Client: The target is restriction alleviation protein Lar from Eubacteriales: MKWLRNLESLSECDKVGSCPFCGSNDTGYNATKVNGDMGYVVIWCNECKKFYVISRAKITEKMKNSQDVPKGIF

The starting nanobody, numbered sequentially, is: QVQLVESGGGVVQPGRSLRLSCAASGFISSIVAMGWYRQAPGKQRELVASIFSLNGRTNYADSVKGRFTISRDNSKNTMYLQMNSLKPEDTAVYYCATYVQLEDGSERYWGQGTQVTVSS

This is the structural model for those sequences.
Amino acid sequence: MKWLRNLESLSECDKVGSCPFCGSNDTGYNATKVNGDMGYVVIWCNECKKFYVISRAKITEKMKNSQDVPKGIF
Amino acid sequence: QVQLVESGGGVVQPGRSLRLSCAASGFISSIVAMGWYRQAPGKQRELVASIFSLNGRTNYADSVKGRFTISRDNSKNTMYLQMNSLKPEDTAVYYCATYVQLEDGSERYWGQGTQVTVSS
């Protein structure tokens, strides 16, 4: 999975990091709770428009930079 | 591969309604989002409405808010666009799109398009 390092970085440091497809640093994420501390995470690249959905994720207090998914992503 | 079949387009007078349908088939178990785009002659394809599969969250272009409603029937893998109070500016080819999550990310698939013409 090409997004693995980005998911690890997000979990540990609250940063998506560089896009694994195009190398752009213009990346972001949305973390949304659904039930308790569980929810979903979407990560994306604004340059190449690729994204990945984690449908069952623990949403931690370290996740402080969540954004709405830009309309150009989907 | 995912196959998308749109239907419901046509020619209508201003103020009338149409309902578009998009039936998805093939490798549909990993669809993470669906949406409608439109393209008028000489213009870029633009997002009209989208729906996120996990929670049903919707997004709309400002120009259609309050008039158009996207919905999904999960039992039939079919998405709908209810278009009320149609205006000549809504004239376009409307495309169904799906986003399928693959091992390395999400990939977008397009339908063939259905023409909507709003004219007196």

Consultant: All structures and binding effects here are computed predictions, not measurements.

Client: In the binder's CDR3, Y99 rests against target F51 and F74. Which direction does binding move with Y99W?

Consultant: Upward, by prediction, so this mutant becomes the reference, our best design so far. W99 touches the same phenylalanines, and its larger ring probably covers them more fully.

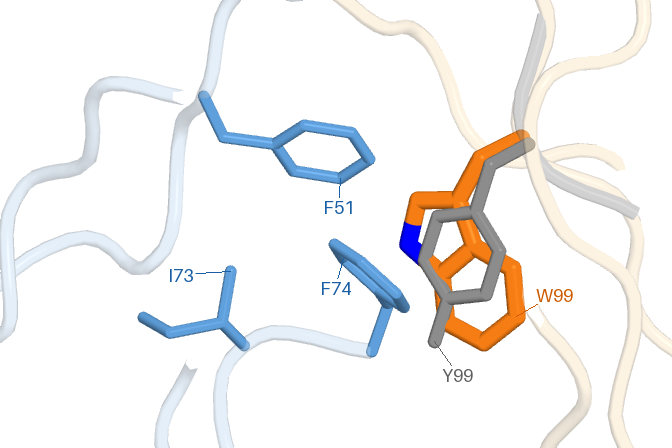
Y99W beside target F51, I73 and F74, with the old side chain gray, the new one orange and target residues blue. Only one of the repeated predictions is pictured each time, with dashes for its possible hydrogen bonds; a bond that most other predictions lack is treated as absent in the text.

Client: A33 in CDR1 touches target F74. Is the interaction likely to be reinforced by A33W?

Consultant: No, likely undermined severely, so the reference stands. No reliable bound arrangement emerges; perhaps tryptophan cannot fit in these surroundings.

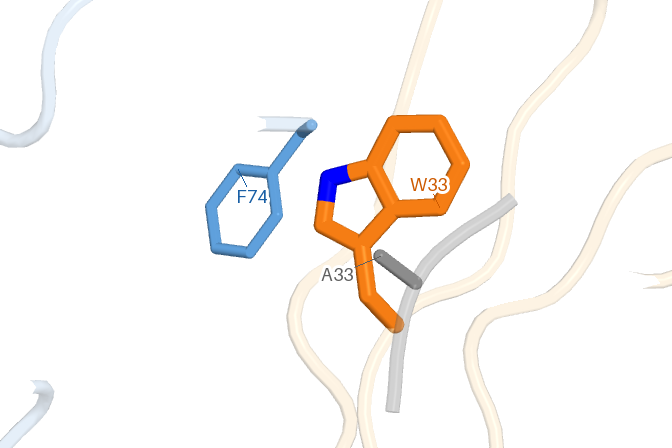
A33W beside target F74.

Client: F52 in CDR2 contacts target Y40, V42, V53 and F74. In CDR3, G105 grazes target W3, F51 and Y52, while S106 touches F51 and hydrogen-bonds to its backbone. Would the F52R, G105D, S106T mutant be preferred over the reference?

Consultant: No, the reference is predicted to bind better. R52 touches target V69 and F74 and bonds to V69's backbone. D105 meets target F21 and forms a salt bridge with target K50, while T106 stays on F51 without the backbone-to-backbone bond. Lost hydrophobic packing may outweigh the new polar contacts, but no mutation is isolated.

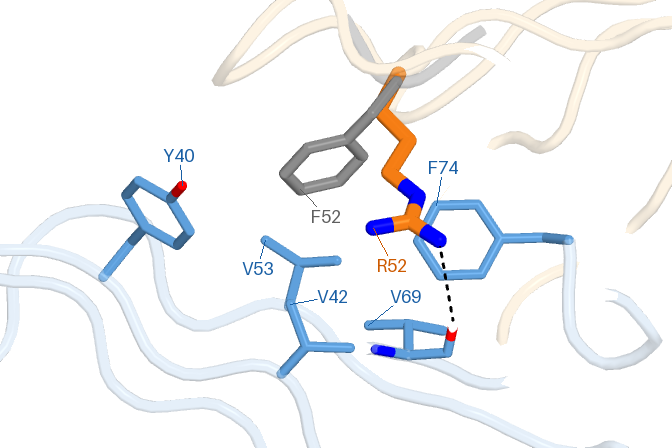
F52R among target Y40, V42, V53, V69 and F74.

Client: L54 in CDR2 lies against target Y40 and S55, and binder G105 and S106 sit by target F51. Would the L54D, G105R, S106R mutant bind less well than the reference?

Consultant: Yes, far less well in the prediction, with no dependable pose. Three new charges near aromatic residues may be costly to bury.

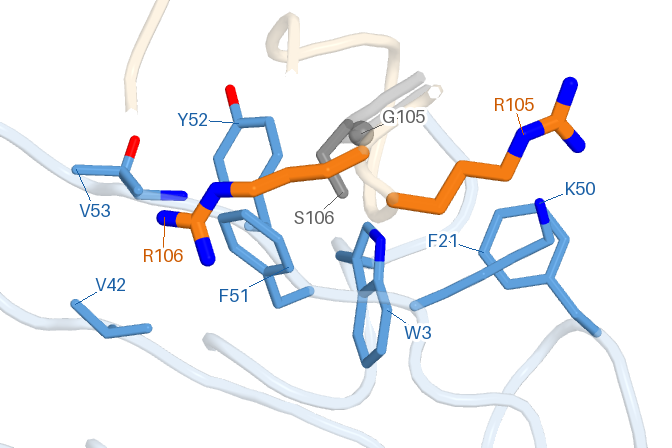
S106R and G105R overlaid on the reference pose, near target W3, F21, K50, F51 and Y52.

Client: S30 in CDR1 makes no lasting target contact. What's the binding verdict on S30A?

Consultant: Indifferent: no real change is predicted, and S30 stays. Alanine makes no lasting contact either, which probably explains it.

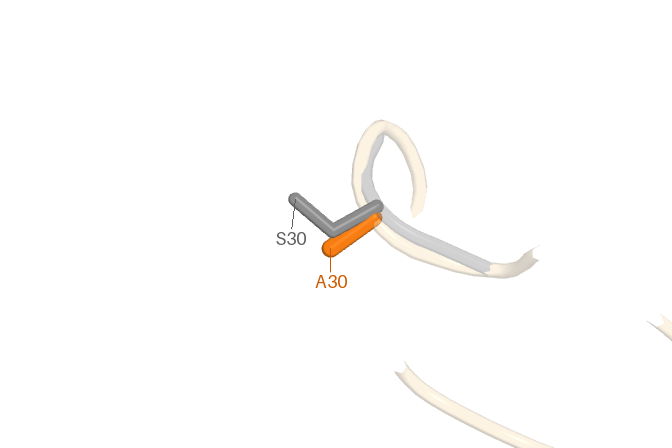
S30A, with no target residue close enough to draw.

Client: In CDR2, S50 hydrogen-bonds to target F74's backbone and N59 touches target K71. L102 in CDR3 grazes target Y52. Which direction does binding move with S50V, N59T and L102F?

Consultant: Upward, as modelled, and all three enter the reference. V50 packs against F74, T59 stays on K71, and F102 still only brushes Y52. Binder L47 also reaches F74, while binder A33 loses it. A more hydrophobic setting for F74 may help, though the credit belongs to the set.

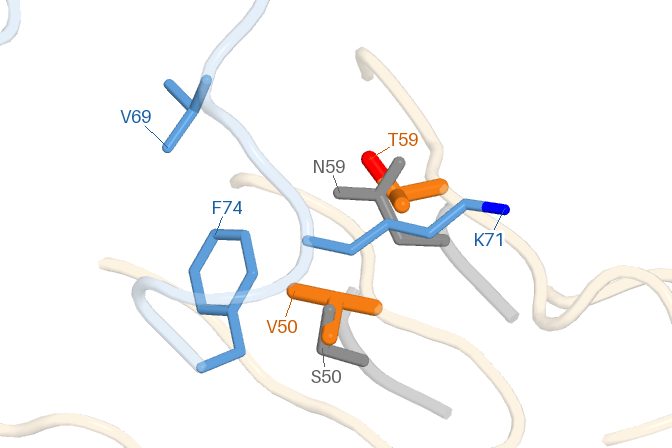
N59T and S50V near target V69, K71 and F74.

Client: Binder L54 touches target Y40 and S55, now with a backbone hydrogen bond to Y40. Is the interaction likely to be reinforced by L54D alone?

Consultant: No, likely undermined badly, with no convincing complex. Aspartate probably loses leucine's nonpolar contact with the ring and is harder to strip of water.

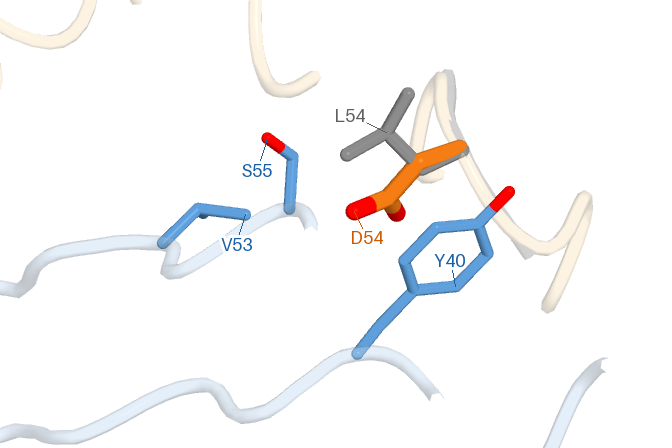
L54D overlaid on the reference pose, near target Y40, V53 and S55.

Client: Binder A33 now has no consistent target contact. Would an A33W mutant be preferred over this reference?

Consultant: Yes, it is predicted to bind far better, and it becomes the reference. W33 spans target V42, F51, V53, V69 and F74, a hydrophobic patch suited to a broad ring. Binder F52 shifts from V69 and F74 toward target Y40. Only S50V, N59T and L102F separate this from the earlier A33W mutant, so together they apparently let tryptophan fit. A mutation's value can depend on the rest of the binder.

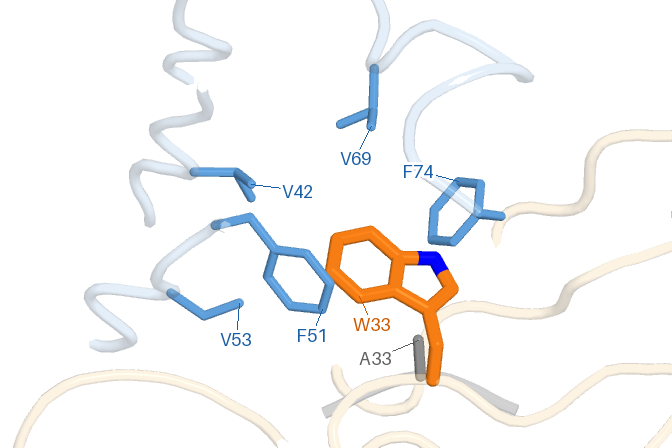
A33W among target V42, F51, V53, V69 and F74.

Client: Binder V50 touches target F74, and T59 touches target K71. Q101 in CDR3 contacts target Y52 and V53, hydrogen-bonding to V53's backbone. Would the V50S, T59N, Q101N mutant bind less well?

Consultant: Yes, far less well, by prediction, and no trustworthy pose results. The reversions may remove support for W33, or the shorter asparagine may miss the backbone; these causes cannot be separated.

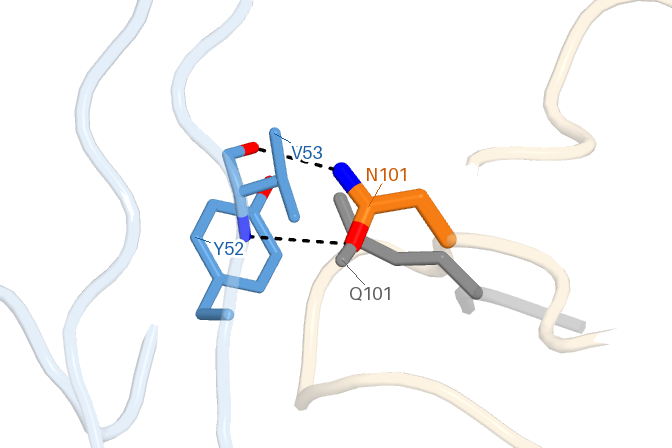
Q101N beside target Y52 and V53.

Client: What's the binding verdict on Q101M alone, replacing that same partner of target Y52 and V53?

Consultant: Unfavorable: much weaker predicted binding, without a reliable placement. Methionine has similar reach but no amide, suggesting that the hydrogen bond matters.

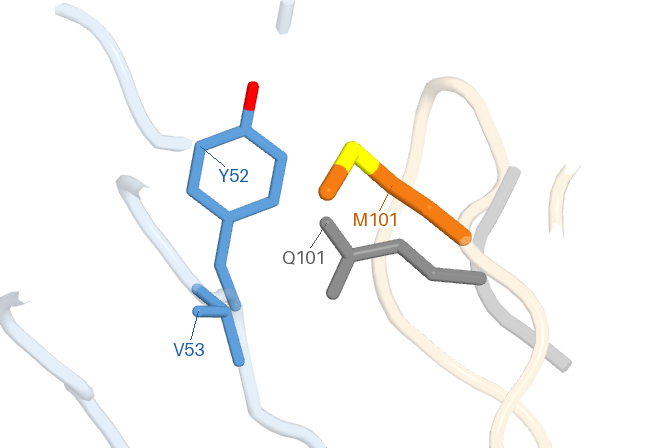
Q101M beside target Y52 and V53.

Client: R57 in CDR2 forms a salt bridge with target D68. Which direction does binding move with R57W?

Consultant: Sharply downward, as computed, leaving the pose uncertain. Tryptophan cannot supply the charge pairing, and its bulk may also interfere.

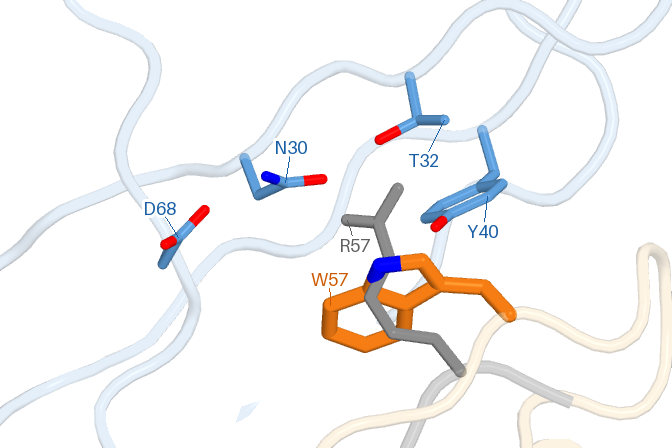
R57W near target N30, T32, Y40 and D68.

Client: R108 in CDR3 only brushes target F74. Is the interaction likely to be reinforced by R108I?

Consultant: No, likely undermined greatly, with no credible complex. Arginine's faint contact does not explain so large a loss.

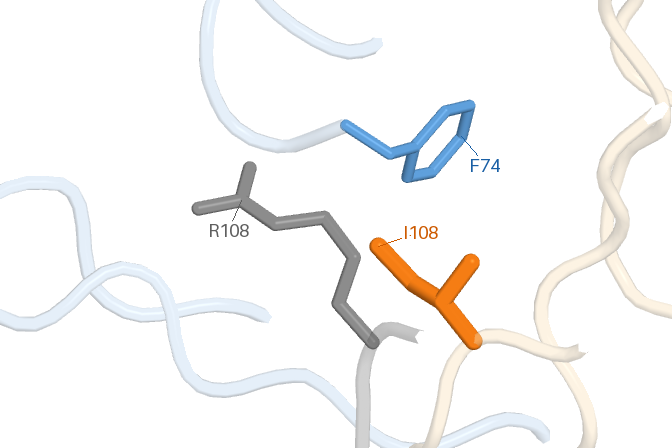
R108I near target F74.

Client: Binder W33 covers target V42, F51, V53, V69 and F74. Would the W33G mutant be preferred?

Consultant: No, the reference is expected to bind far better. G33 holds no steady contact. Binder F52 moves back toward V69 and F74, but apparently cannot replace the missing ring.

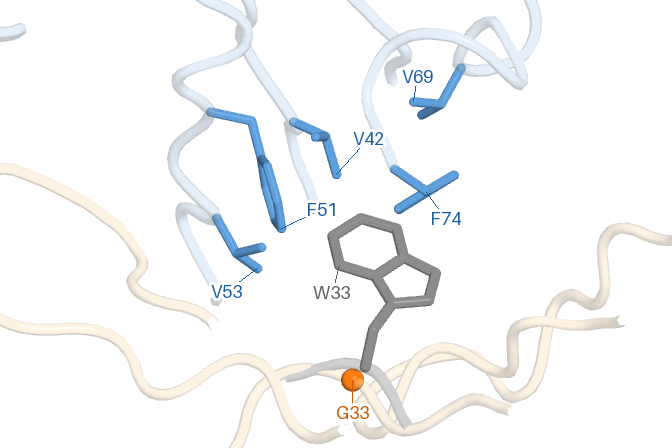
W33G among target V42, F51, V53, V69 and F74.

Client: N55 in CDR2 touches and hydrogen-bonds to target Y40. Would the N55S mutant bind less well than the reference?

Consultant: Yes, far less well in the prediction. The serine keeps both kinds of contact with Y40, so the contacts leave this drop unexplained.

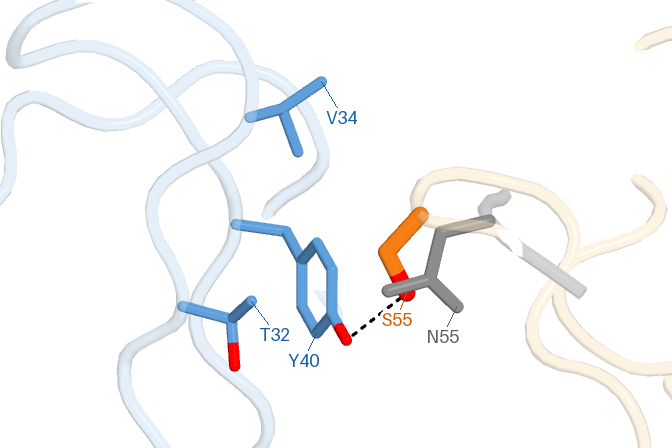
N55S near target T32, V34 and Y40.

Client: Binder W33 covers the hydrophobic patch, V50 touches target F74, and W99 touches target F51 and F74. What's the binding verdict on W33A, V50S and W99N together?

Consultant: Unfavorable: much weaker modelled binding. A33 touches only F74, S50 bonds to F74's backbone, and N99 retains only F51. Removing both large rings probably leaves the patch poorly covered, though each mutation's share is unknown.

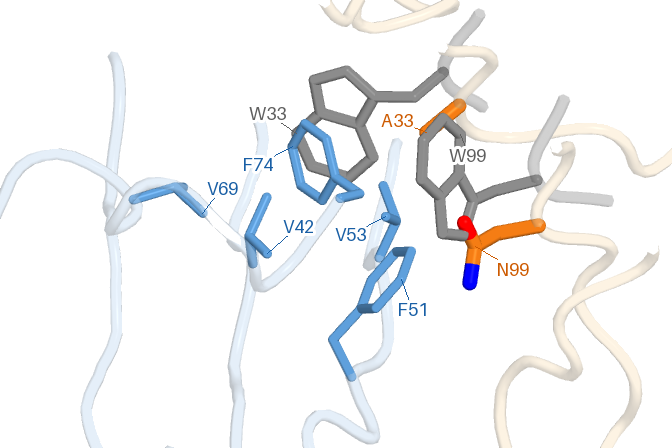
W33A and W99N among target V42, F51, V53, V69 and F74.

Client: V32 in CDR1 sits against target F51 and V53. Which direction does binding move with V32D?

Consultant: Steeply downward, by prediction, with no dependable arrangement. A carboxylate probably fares poorly against those nonpolar side chains.

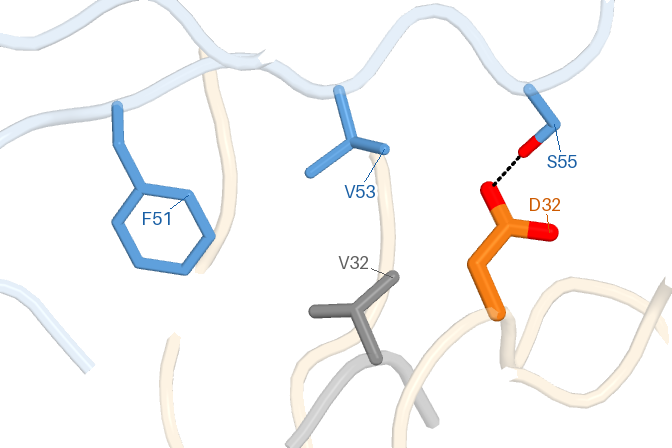
V32D near target F51, V53 and S55.

Client: Which design is best overall?

Consultant: The one carrying A33W, S50V, N59T, Y99W and L102F: QVQLVESGGGVVQPGRSLRLSCAASGFISSIVWMGWYRQAPGKQRELVAVIFSLNGRTTYADSVKGRFTISRDNSKNTMYLQMNSLKPEDTAVYYCATWVQFEDGSERYWGQGTQVTVSS

It is predicted to bind far better than the start, with moderate confidence in its modelled interface.

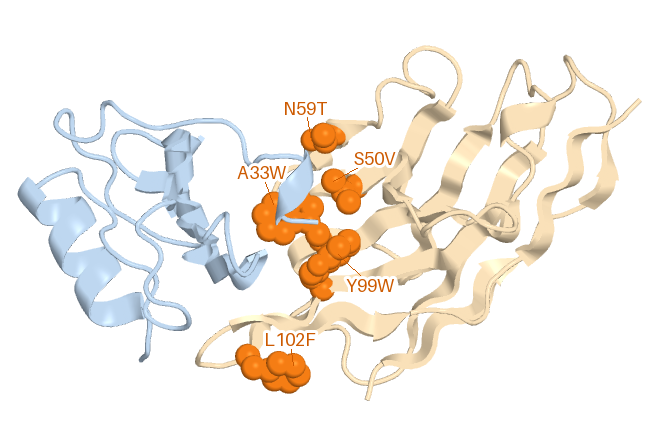
The final complex, with the target pale blue, the binder pale orange and side chains differing from the start as orange spheres.

Client: What does this target want from a binder?

Consultant: The predictions favor broad hydrophobic coverage of target V42, F51, V53, V69 and F74. That comes from tryptophans at binder positions 33 and 99, flanked by valines at 32 and 50. W33 helps in the design carrying V50, T59 and F102, and hurts in the one lacking them.

Around that core, they favor binder F52, L54 and N55 against target Y40, glutamine at 101 for target V53's backbone, and arginine at 57 for target D68. They argue against aspartate at binder positions 32 or 54, shrinking W33, and trading Q101 or R57 for hydrophobic residues. Binder N55 and R108 are also best kept, although their contacts do not reveal why.